Researcher: What surface does this minibinder cover on SscB, a type III secretion chaperone from Variovorax?

Target: MIDLIADPELSATVRSSLQRLHSISRRSPPETDSPPSPADASTLFARAEQLCTGEDYRCALPLAMELFMALPHEPSAAFLLATCLQRLEQPALAARLFQMCTAMEGDKPTPGALFRAGECLVAMGEKDEALTAFEAAVEIARSDARHSEIQAMAQDKANALRSLEVPILGEIK

Starting binder: DEVEEAIERLKLLFEGDDDFFDEFLEVYERAREESENEEELSEIMREFFRLREAELRELSEELARR

Here is the predicted structure of the unmutated complex.
């Protein structure tokens, strides 16, 4: 078994967390972080999504935060929270959460989170990183015709950024 | 206000350390391999965030006293 956690202190943190979770579950005085039931989580998702559709991101954010902290391994929770943060002009936080969302999608990634991460990185002035994100979104979208619209959008964004990367020392290649 | 509190909590987790994202992914991958079900994975990740937040909060307070 290859140990994928290179930091010994972080590996100890994982083991300690398992031990503490077994102890805490018997004594859980701070239960604000307890996971919602499946029905409660579905309801919170629906409410937060409805608020986002109505562009009420300030009201959606606390619900999205509650969902993410309860289900931090769920890509949909990370995506929803990142969306709220992006719209509330927190692109640095949003970009991180969109990237986490993509990492947690595993072997079936979708291009949406990386496209949104690219938008956030543009807003931060991080053009090289934004280009990488948009190109990754194009690659993910290429494998599934259902994503042809976002593929085109991501390609347009990447092309625009590439034109800005032309070296000042010479003409366009 | 709940919005500002959520944003500050997330800033504590993410803006203080470029390595946090890498550490999150390492913990996530290890927890996914070791967990028997989604509930256990979720518990480990919640505890990871809680412990990390507490660690960074204490460091921030220590730096403010200097």
């Amino acid at each position: 078994m290859i140990d994928l956690i290179a930091d010994p202190e972080l590996s100890a943190t994982v083991r300690s967390s398992l031990q503490r979770l077994h102890s805490i579950s018997r004594r859980s005085p701070p239960e604000t972080d307890s996971p919602p039931s499946p029905a409660d989580a579905s309801t919170l998702f629906a409410r937060a999504e409805q608020l986002c559709t109505g562009e009420d991101y300030r009201c959606a954010l606390p619900l999205a935060m509650e969902l993410f902290m309860a289900l931090p391994h769920e890509p949909s929770a990370a995506f929803l929270l990142a969306t709220c943060l992006q719209r509330l002009e927190q692109p640095a936080l949003a970009a991180r959460l969109f990237q986490m969302c993509t990492a947690m999608e595993g072997d079936k990634p979708t291009p949406g989170a990386l496209f949104r991460a690219g938008e956030c990185l543009v807003a931060m002035g991080e053009k090289d990183e934004a280009l990488t994100a948009f190109e990754a979104a194009v690659e993910i979208a290429r494998s599934d015709a259902r994503h042809s619209e976002i593929q085109a959008m991501a390609q347009d964004k990447a092309n625009a950024l590439r034109s800005l990367e032309v070296p000042i020392l010479g003409e366009i290649k | 206000d709940e919005v500002e509190e959520a944003i500050e909590r997330l800033k504590l987790l993410f803006e203080g350390d470029d390595d946090f994202f890498d550490e999150f992914l390492e913990v996530y991958e290890r927890a996914r391999e070791e967990s028997e079900n989604e509930e256990e994975l979720s518990e480990i990740m919640r505890e990871f965030f809680r412990l990390r937040e507490a660690e960074l909060r204490e460091l921030s307070e220590e730096l403010a006293r200097r």

Modeller: A largely helical, nonpolar one, including the target's Leu61, Met65, Leu93, Met100 and Met104, plus a loop carrying Pro72 and His73. All structures and binding changes here are computed predictions, not laboratory measurements.

Researcher: Swaps are always in the binder, and the residues they touch are the target's. The first candidate has Lys11→Val and Glu40→Gln. Lys11, in helix 1, touches Leu93; Glu40 has no steady partner. What is the expected outcome?

Modeller: Likely improved, so it becomes the reference, the best design so far and the base for further swaps. Val11 keeps Leu93, Gln40 stays free and the pose shifts. Valine plausibly suits that nonpolar neighbour, though neither swap is isolated.

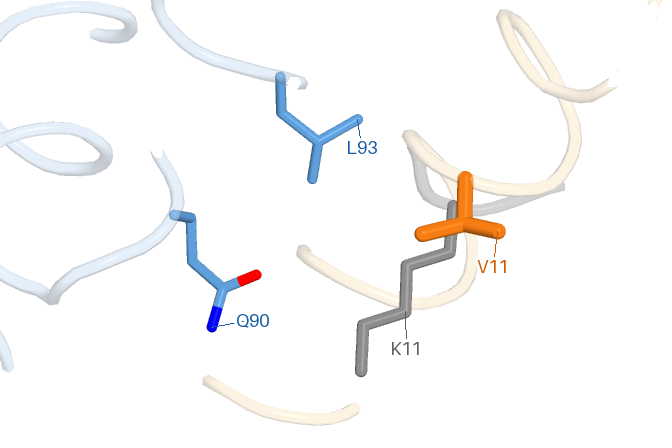
Lys11→Val near target Gln90 and Leu93, with the old side chain gray, the new one orange and target residues blue. Here and below, any dashes link polar atoms that lie close in one sampled model; the text follows the consensus of the predictions, so the two can differ.

Researcher: Ile7 touches Leu61 and Gln90, Gly16 grazes Ile5, and Glu47 grazes Leu21. True or false: Ile7→Trp, Gly16→Met and Glu47→Leu would boost affinity.

Modeller: False; predicted affinity goes down. Trp7 trades Leu61 for Leu85, Met16 is unengaged, and Leu47 reaches Met1, Ile2 and Val14. The pose shifts and binder Leu10 loses Leu93, perhaps because of tryptophan's bulk.

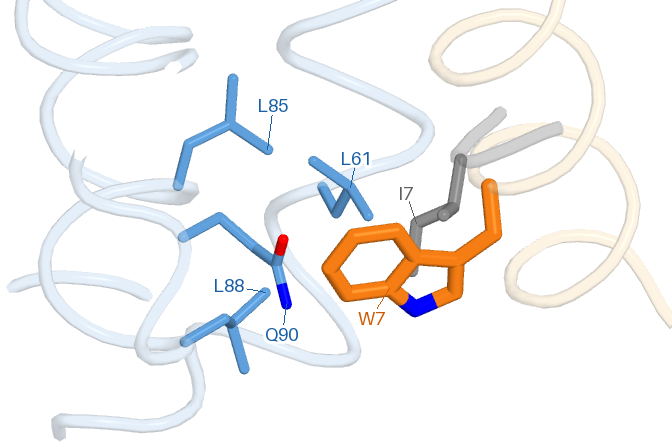
Ile7→Trp near target Leu61, Leu85 and Gln90, with the old binder laid onto the new pose.

Researcher: Phe14 lies against Leu93, Arg96, Leu97 and Met100; Glu38 and Ser42, in helix 3, skim the His73 loop. Is the candidate with Phe14→Leu, Glu38→Asp and Ser42→Ala a better binder?

Modeller: Yes, it's predicted to be better, and becomes the reference. Leu14 keeps both leucines and hydrogen-bonds to Arg96 through its backbone. Ala42 meets His73, and binder Leu13 gains Met69. Smaller side chains may seat better, despite Asp38 approaching the similarly charged Glu74.

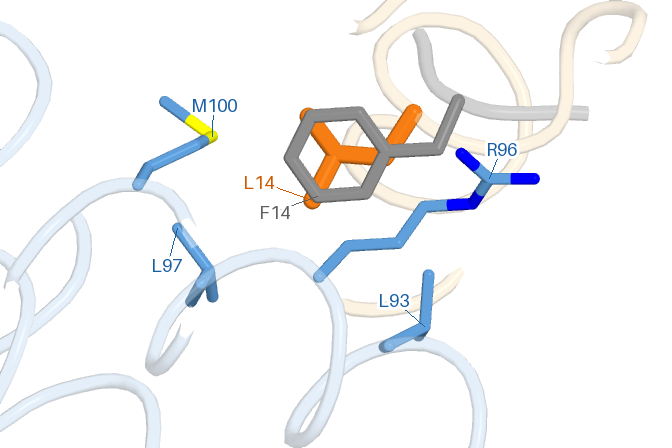
Phe14→Leu among target Leu93, Arg96, Leu97 and Met100.

Researcher: Tell me plainly whether Leu14→Lys, Ala31→Val and Glu36→Ser help or harm. Leu14 holds those leucines, Ala31 brushes Leu21, and loop residue Glu36 is free.

Modeller: They harm predicted binding greatly, and no reliable pose emerges. A charge against Leu93 and Leu97 is a likely cause.

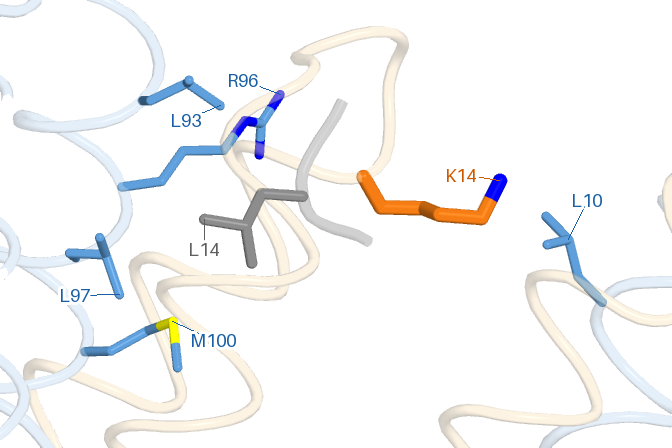
Leu14→Lys laid onto the earlier pose, near target Leu93, Arg96 and Leu97.

Researcher: Ala6 touches Leu61 and Met65, Glu23 touches Val14, and Ile44 touches Leu21 and Ile24. What is expected of Ala6→Leu, Glu23→Ile and Ile44→Leu?

Modeller: Likely comparable to the reference, which stays. Leu6 adds Pro62, Ile23 moves to target Leu10, and Leu44 trades Ile24 for Ser25. Binder Ile7 loses Leu61, so gains and losses may cancel.

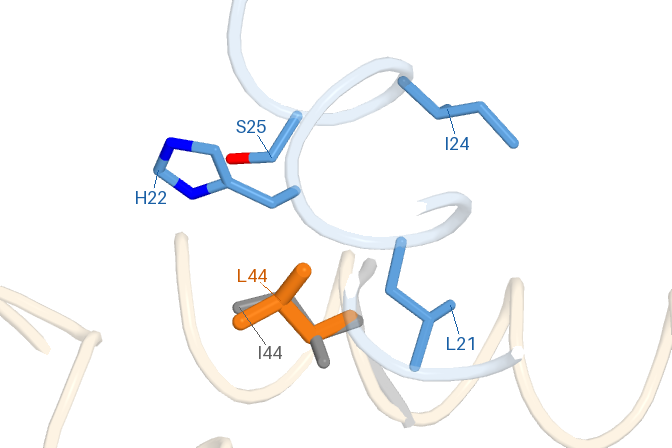
Ile44→Leu beside target Leu21, Ile24 and Ser25.

Researcher: Glu2 rests on Pro62 and Ile7 on Leu61 and Gln90, while loop residue Asp19 is free. True or false: Glu2→Gln, Ile7→Arg and Asp19→Tyr would raise affinity.

Modeller: False; predicted affinity falls sharply, with no dependable pose. Arginine may be too long and polar for isoleucine's place beside Leu61.

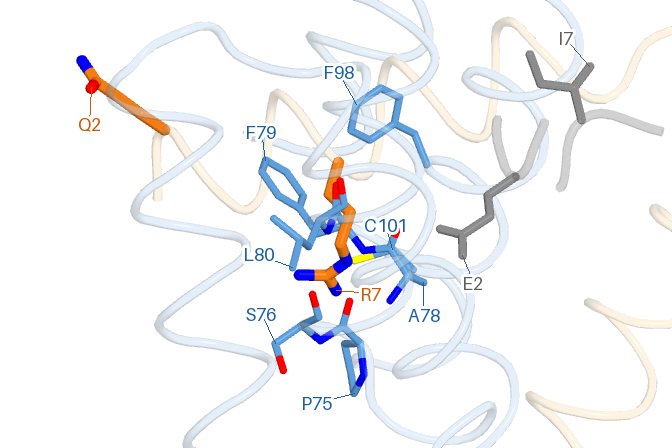
Ile7→Arg and Glu2→Gln laid onto the earlier pose, with target Pro75, Phe79 and Phe98 drawn.

Researcher: Leu14 and Glu15 share Leu93, and Phe49, in helix 3, meets Phe68 and Pro72. Do Leu14→Tyr, Glu15→Phe and Phe49→Tyr make a better binder?

Modeller: No, a far poorer one is predicted, and its placement is uncertain. Adjacent rings may crowd Leu93, or the new hydroxyls may fit badly in nonpolar surroundings.

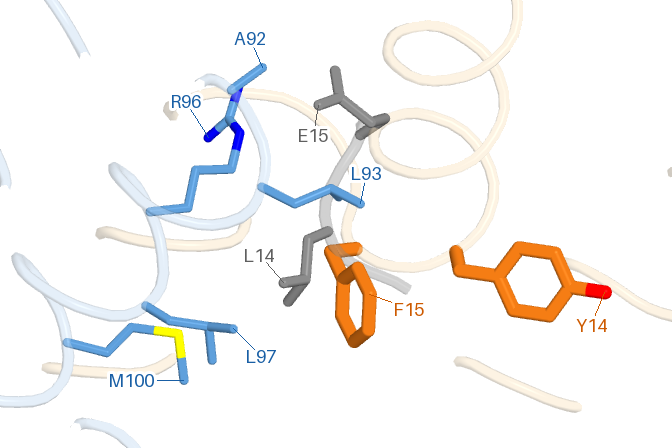
Leu14→Tyr and Glu15→Phe laid onto the earlier pose, near target Leu93, Arg96 and Leu97.

Researcher: In helix 2, Phe24 covers Met100 and Met104 and Ala31 brushes Leu21; Phe49 still meets Phe68 and Pro72. Do Phe24→Tyr, Ala31→Gln and Phe49→Tyr help or harm?

Modeller: They harm modelled binding severely, leaving no trustworthy pose. Burying hydroxyls without hydrogen-bond partners is costly, which could explain both candidates containing Tyr49.

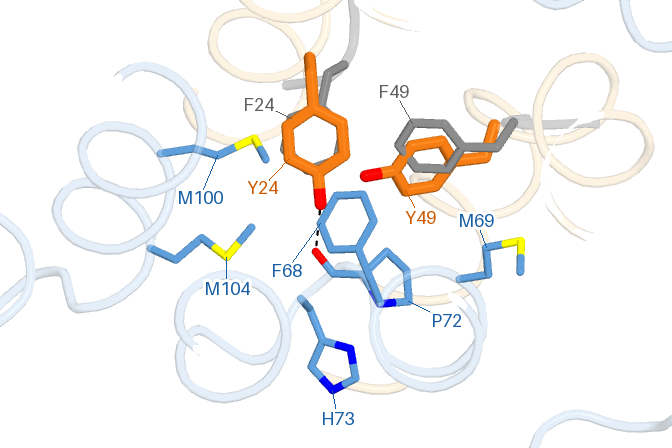
Phe49→Tyr and Phe24→Tyr near target Phe68, Pro72, Met100 and Met104.

Researcher: Glu15 touches Leu93, Arg32 is free, and Arg52 grazes Thr13. Give the expected outcome of Glu15→Leu, Arg32→Lys and Arg52→Gln.

Modeller: Likely much impaired relative to the reference. The binder sits differently, with Leu15 only skimming Leu93 and Arg96, Lys32 grazing the Met104 region and Gln52 free. These contacts don't explain so large a drop.

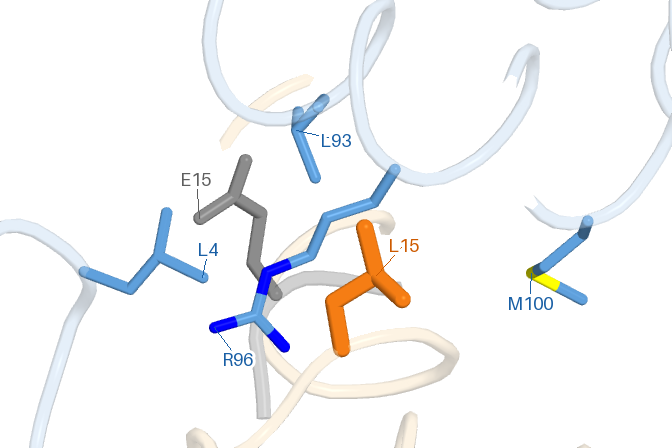
Glu15→Leu near target Leu93 and Arg96, with the old binder laid onto the new pose.

Researcher: Val11 touches Leu93, Tyr28 lies on Met104 and hydrogen-bonds to its backbone, and Leu41 touches His73. True or false: Val11→Gly, Tyr28→Lys and Leu41→Ala would boost affinity.

Modeller: False; computed affinity drops steeply, and no pose is convincing. All three remove nonpolar surface, and glycine may also loosen helix 1.

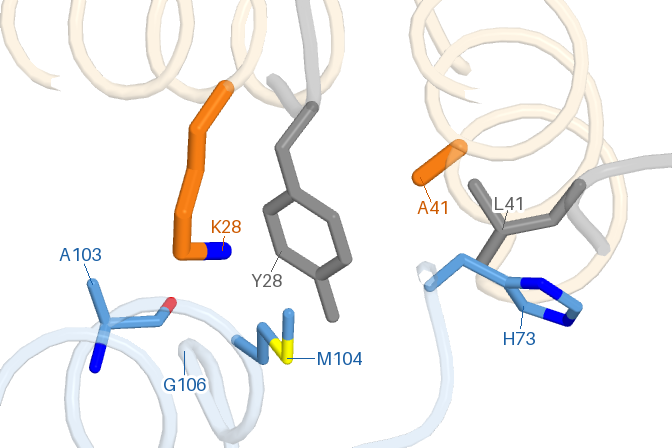
Tyr28→Lys and Leu41→Ala beside target His73 and Met104.

Researcher: Is the candidate with Tyr28→Met, Leu41→Asp and Glu55→Arg better? Tyr28 and Leu41 again start on Met104 and His73; Glu55 skims Glu9 and Thr13.

Modeller: No, it's predicted to be far poorer, without a settled pose. Methionine cannot supply tyrosine's hydrogen bond, and aspartate puts a charge at a packing position; either could matter.

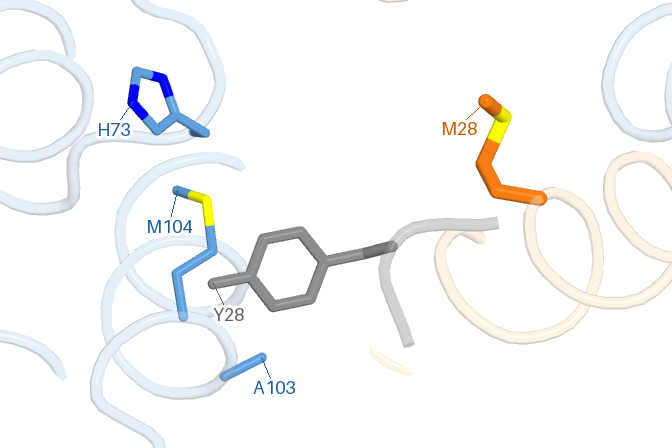
Tyr28→Met laid onto the earlier pose, near target His73, Ala103 and Met104.

Researcher: Glu15 rests on Leu93, while Glu26 grazes Val14 and Phe48 grazes Ser17. Plainly, do Glu15→Asp, Glu26→Ile and Phe48→Leu help or harm?

Modeller: They harm predicted binding greatly. Asp15 only brushes Arg96, and the other two make faint contacts. Binder Phe20 loses Met100, and Tyr28 loses its hydrogen bond. Aspartate keeps the charge, so its shorter reach or weaker helix preference may contribute.

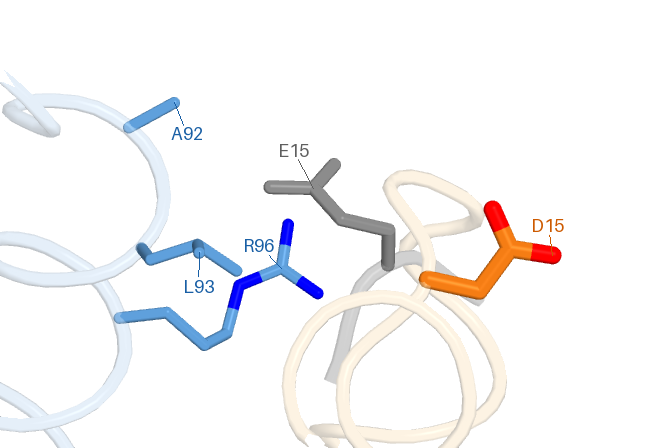
Glu15→Asp near target Ala92, Leu93 and Arg96.

Researcher: Binder Leu10 nestles among Met65, Leu81, Leu85 and Leu93; Glu23 touches Val14, and Leu59 is free. What is expected of Leu10→Val, Glu23→Phe and Leu59→Tyr?

Modeller: Likely much impaired. Those positions' partners are unchanged, but binder Val3 loses Leu61 and Leu14 loses Leu93, despite gains elsewhere. The shorter valine may underfill its pocket and disturb helix 1.

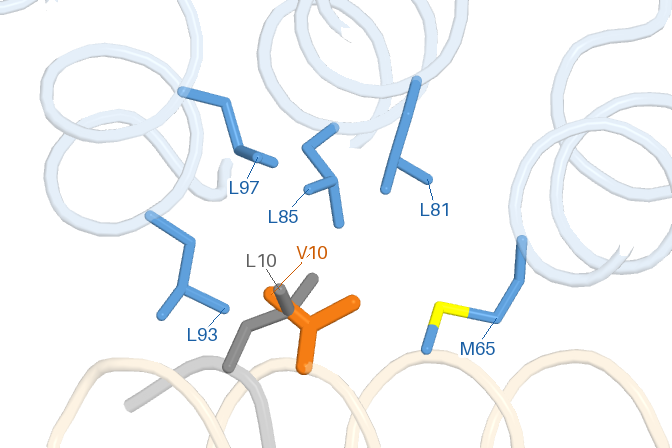
Leu10→Val among target Met65, Leu81, Leu85 and Leu93.

Researcher: Asp19 is free; in helix 2, Phe21 touches Gln99 and Met100, and Glu23 touches Val14. True or false: Asp19→Asn, Phe21→Leu and Glu23→Lys would raise affinity.

Modeller: True, predicted affinity goes up, and this becomes the reference. Asn19 stays free, Lys23 keeps Val14, and Leu21 adds Arg96. Binder Leu14 now lies against Arg96 instead of hydrogen-bonding, and Asp38 hydrogen-bonds to His73. Leucine's fit or the reduced negative charge may help.

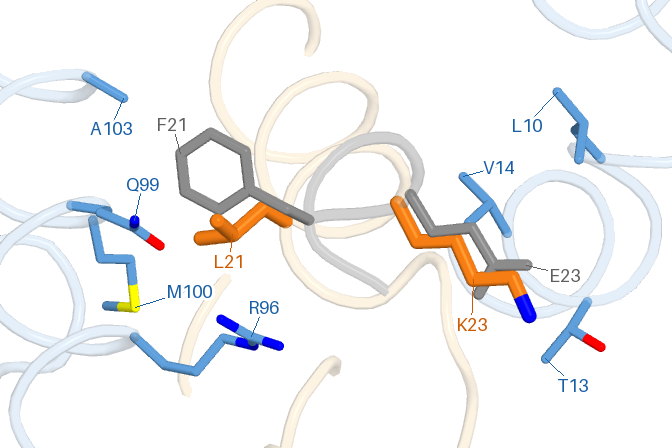
Phe21→Leu and Glu23→Lys near target Val14, Arg96, Gln99 and Met100.

Researcher: Val11 touches Leu93, Arg30 touches Leu18, and Glu62 is free. Do Val11→Glu, Arg30→Glu and Glu62→Ala give a better binder?

Modeller: No, it's predicted to be poorer. Glu11 keeps Leu93, but the pose shifts, Glu30 moves to Val14 and binder Lys23 loses that contact. Leu93 may prefer valine to a neighbour of either charge.

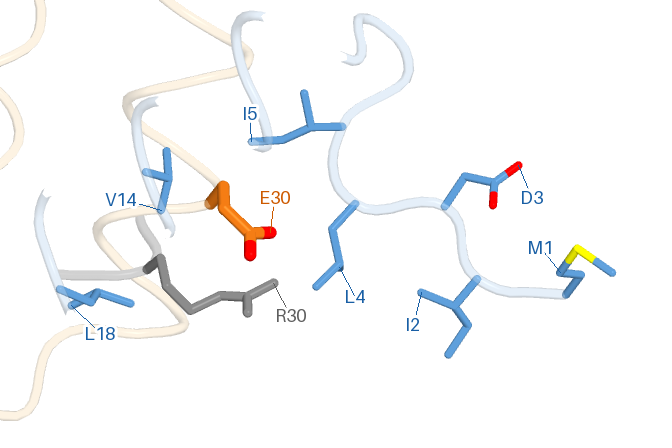
Arg30→Glu near target Val14 and Leu18.

Researcher: Glu15 touches Leu93, Arg30 touches Leu18, and Glu43 is free. Do Glu15→Lys, Arg30→Leu and Glu43→Asp help or harm?

Modeller: They harm expected binding greatly. Lys15 and Leu30 keep their partners and Asp43 stays free, yet the pose shifts, parting binder Lys23 from Val14 and Arg46 from Ala70. Lys15 might repel target Arg96, but the contacts leave the cause open.

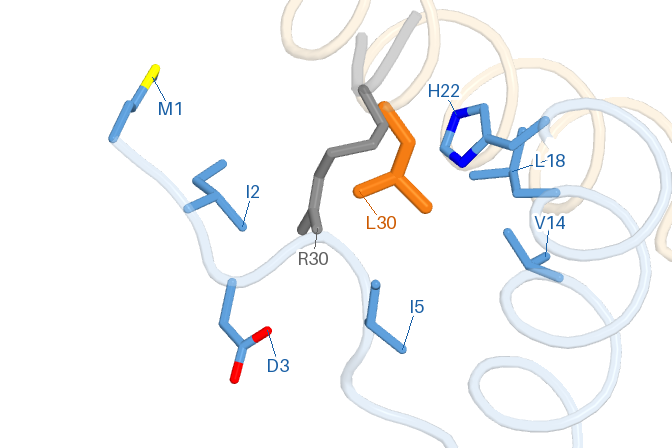
Arg30→Leu near target Val14, Leu18 and His22.

Researcher: Which design is best overall?

Modeller: The one carrying Lys11→Val, Phe14→Leu, Asp19→Asn, Phe21→Leu, Glu23→Lys, Glu38→Asp, Glu40→Gln and Ser42→Ala. It is predicted to bind far better than the start, with a confidently modelled interface.

Final binder: DEVEEAIERLVLLLEGDDNFLDKFLEVYERAREESENDEQLAEIMREFFRLREAELRELSEELARR

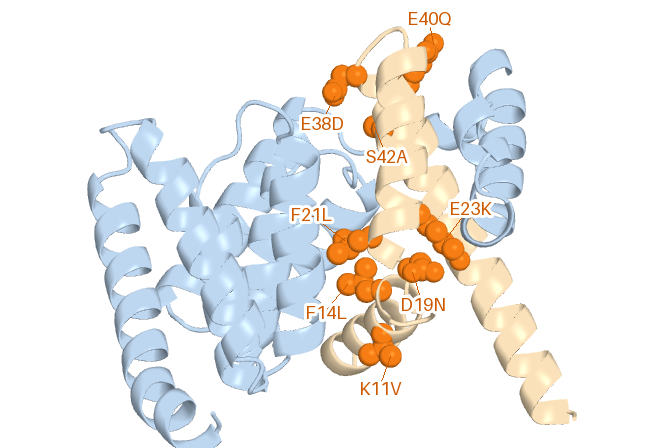
The final complex, with the target pale blue, the binder pale orange and side chains that differ from the start as orange spheres.

Researcher: What does this target want from a binder?

Modeller: The predictions favor moderately sized aliphatic side chains along helix 1: Ile7 against Leu61, Leu10 in the pocket by Met65, and Val11 and Leu14 on Leu93. In helix 2, they favor Leu21 and the rings of Phe24 and Tyr28 over the target's Arg96 to Met104 stretch. In helix 3, they favor nonpolar Leu41 and small Ala42 at His73, with Phe49 against Phe68 and Pro72. They also favor keeping binder Glu15, since every candidate replacing it fares far worse.

They disfavor charges or large rings at binder positions 7 and 14, tyrosine at 24 and 49, and smaller side chains at 10, 28 and 41. Because the swaps come in groups, each single-position preference remains an inference.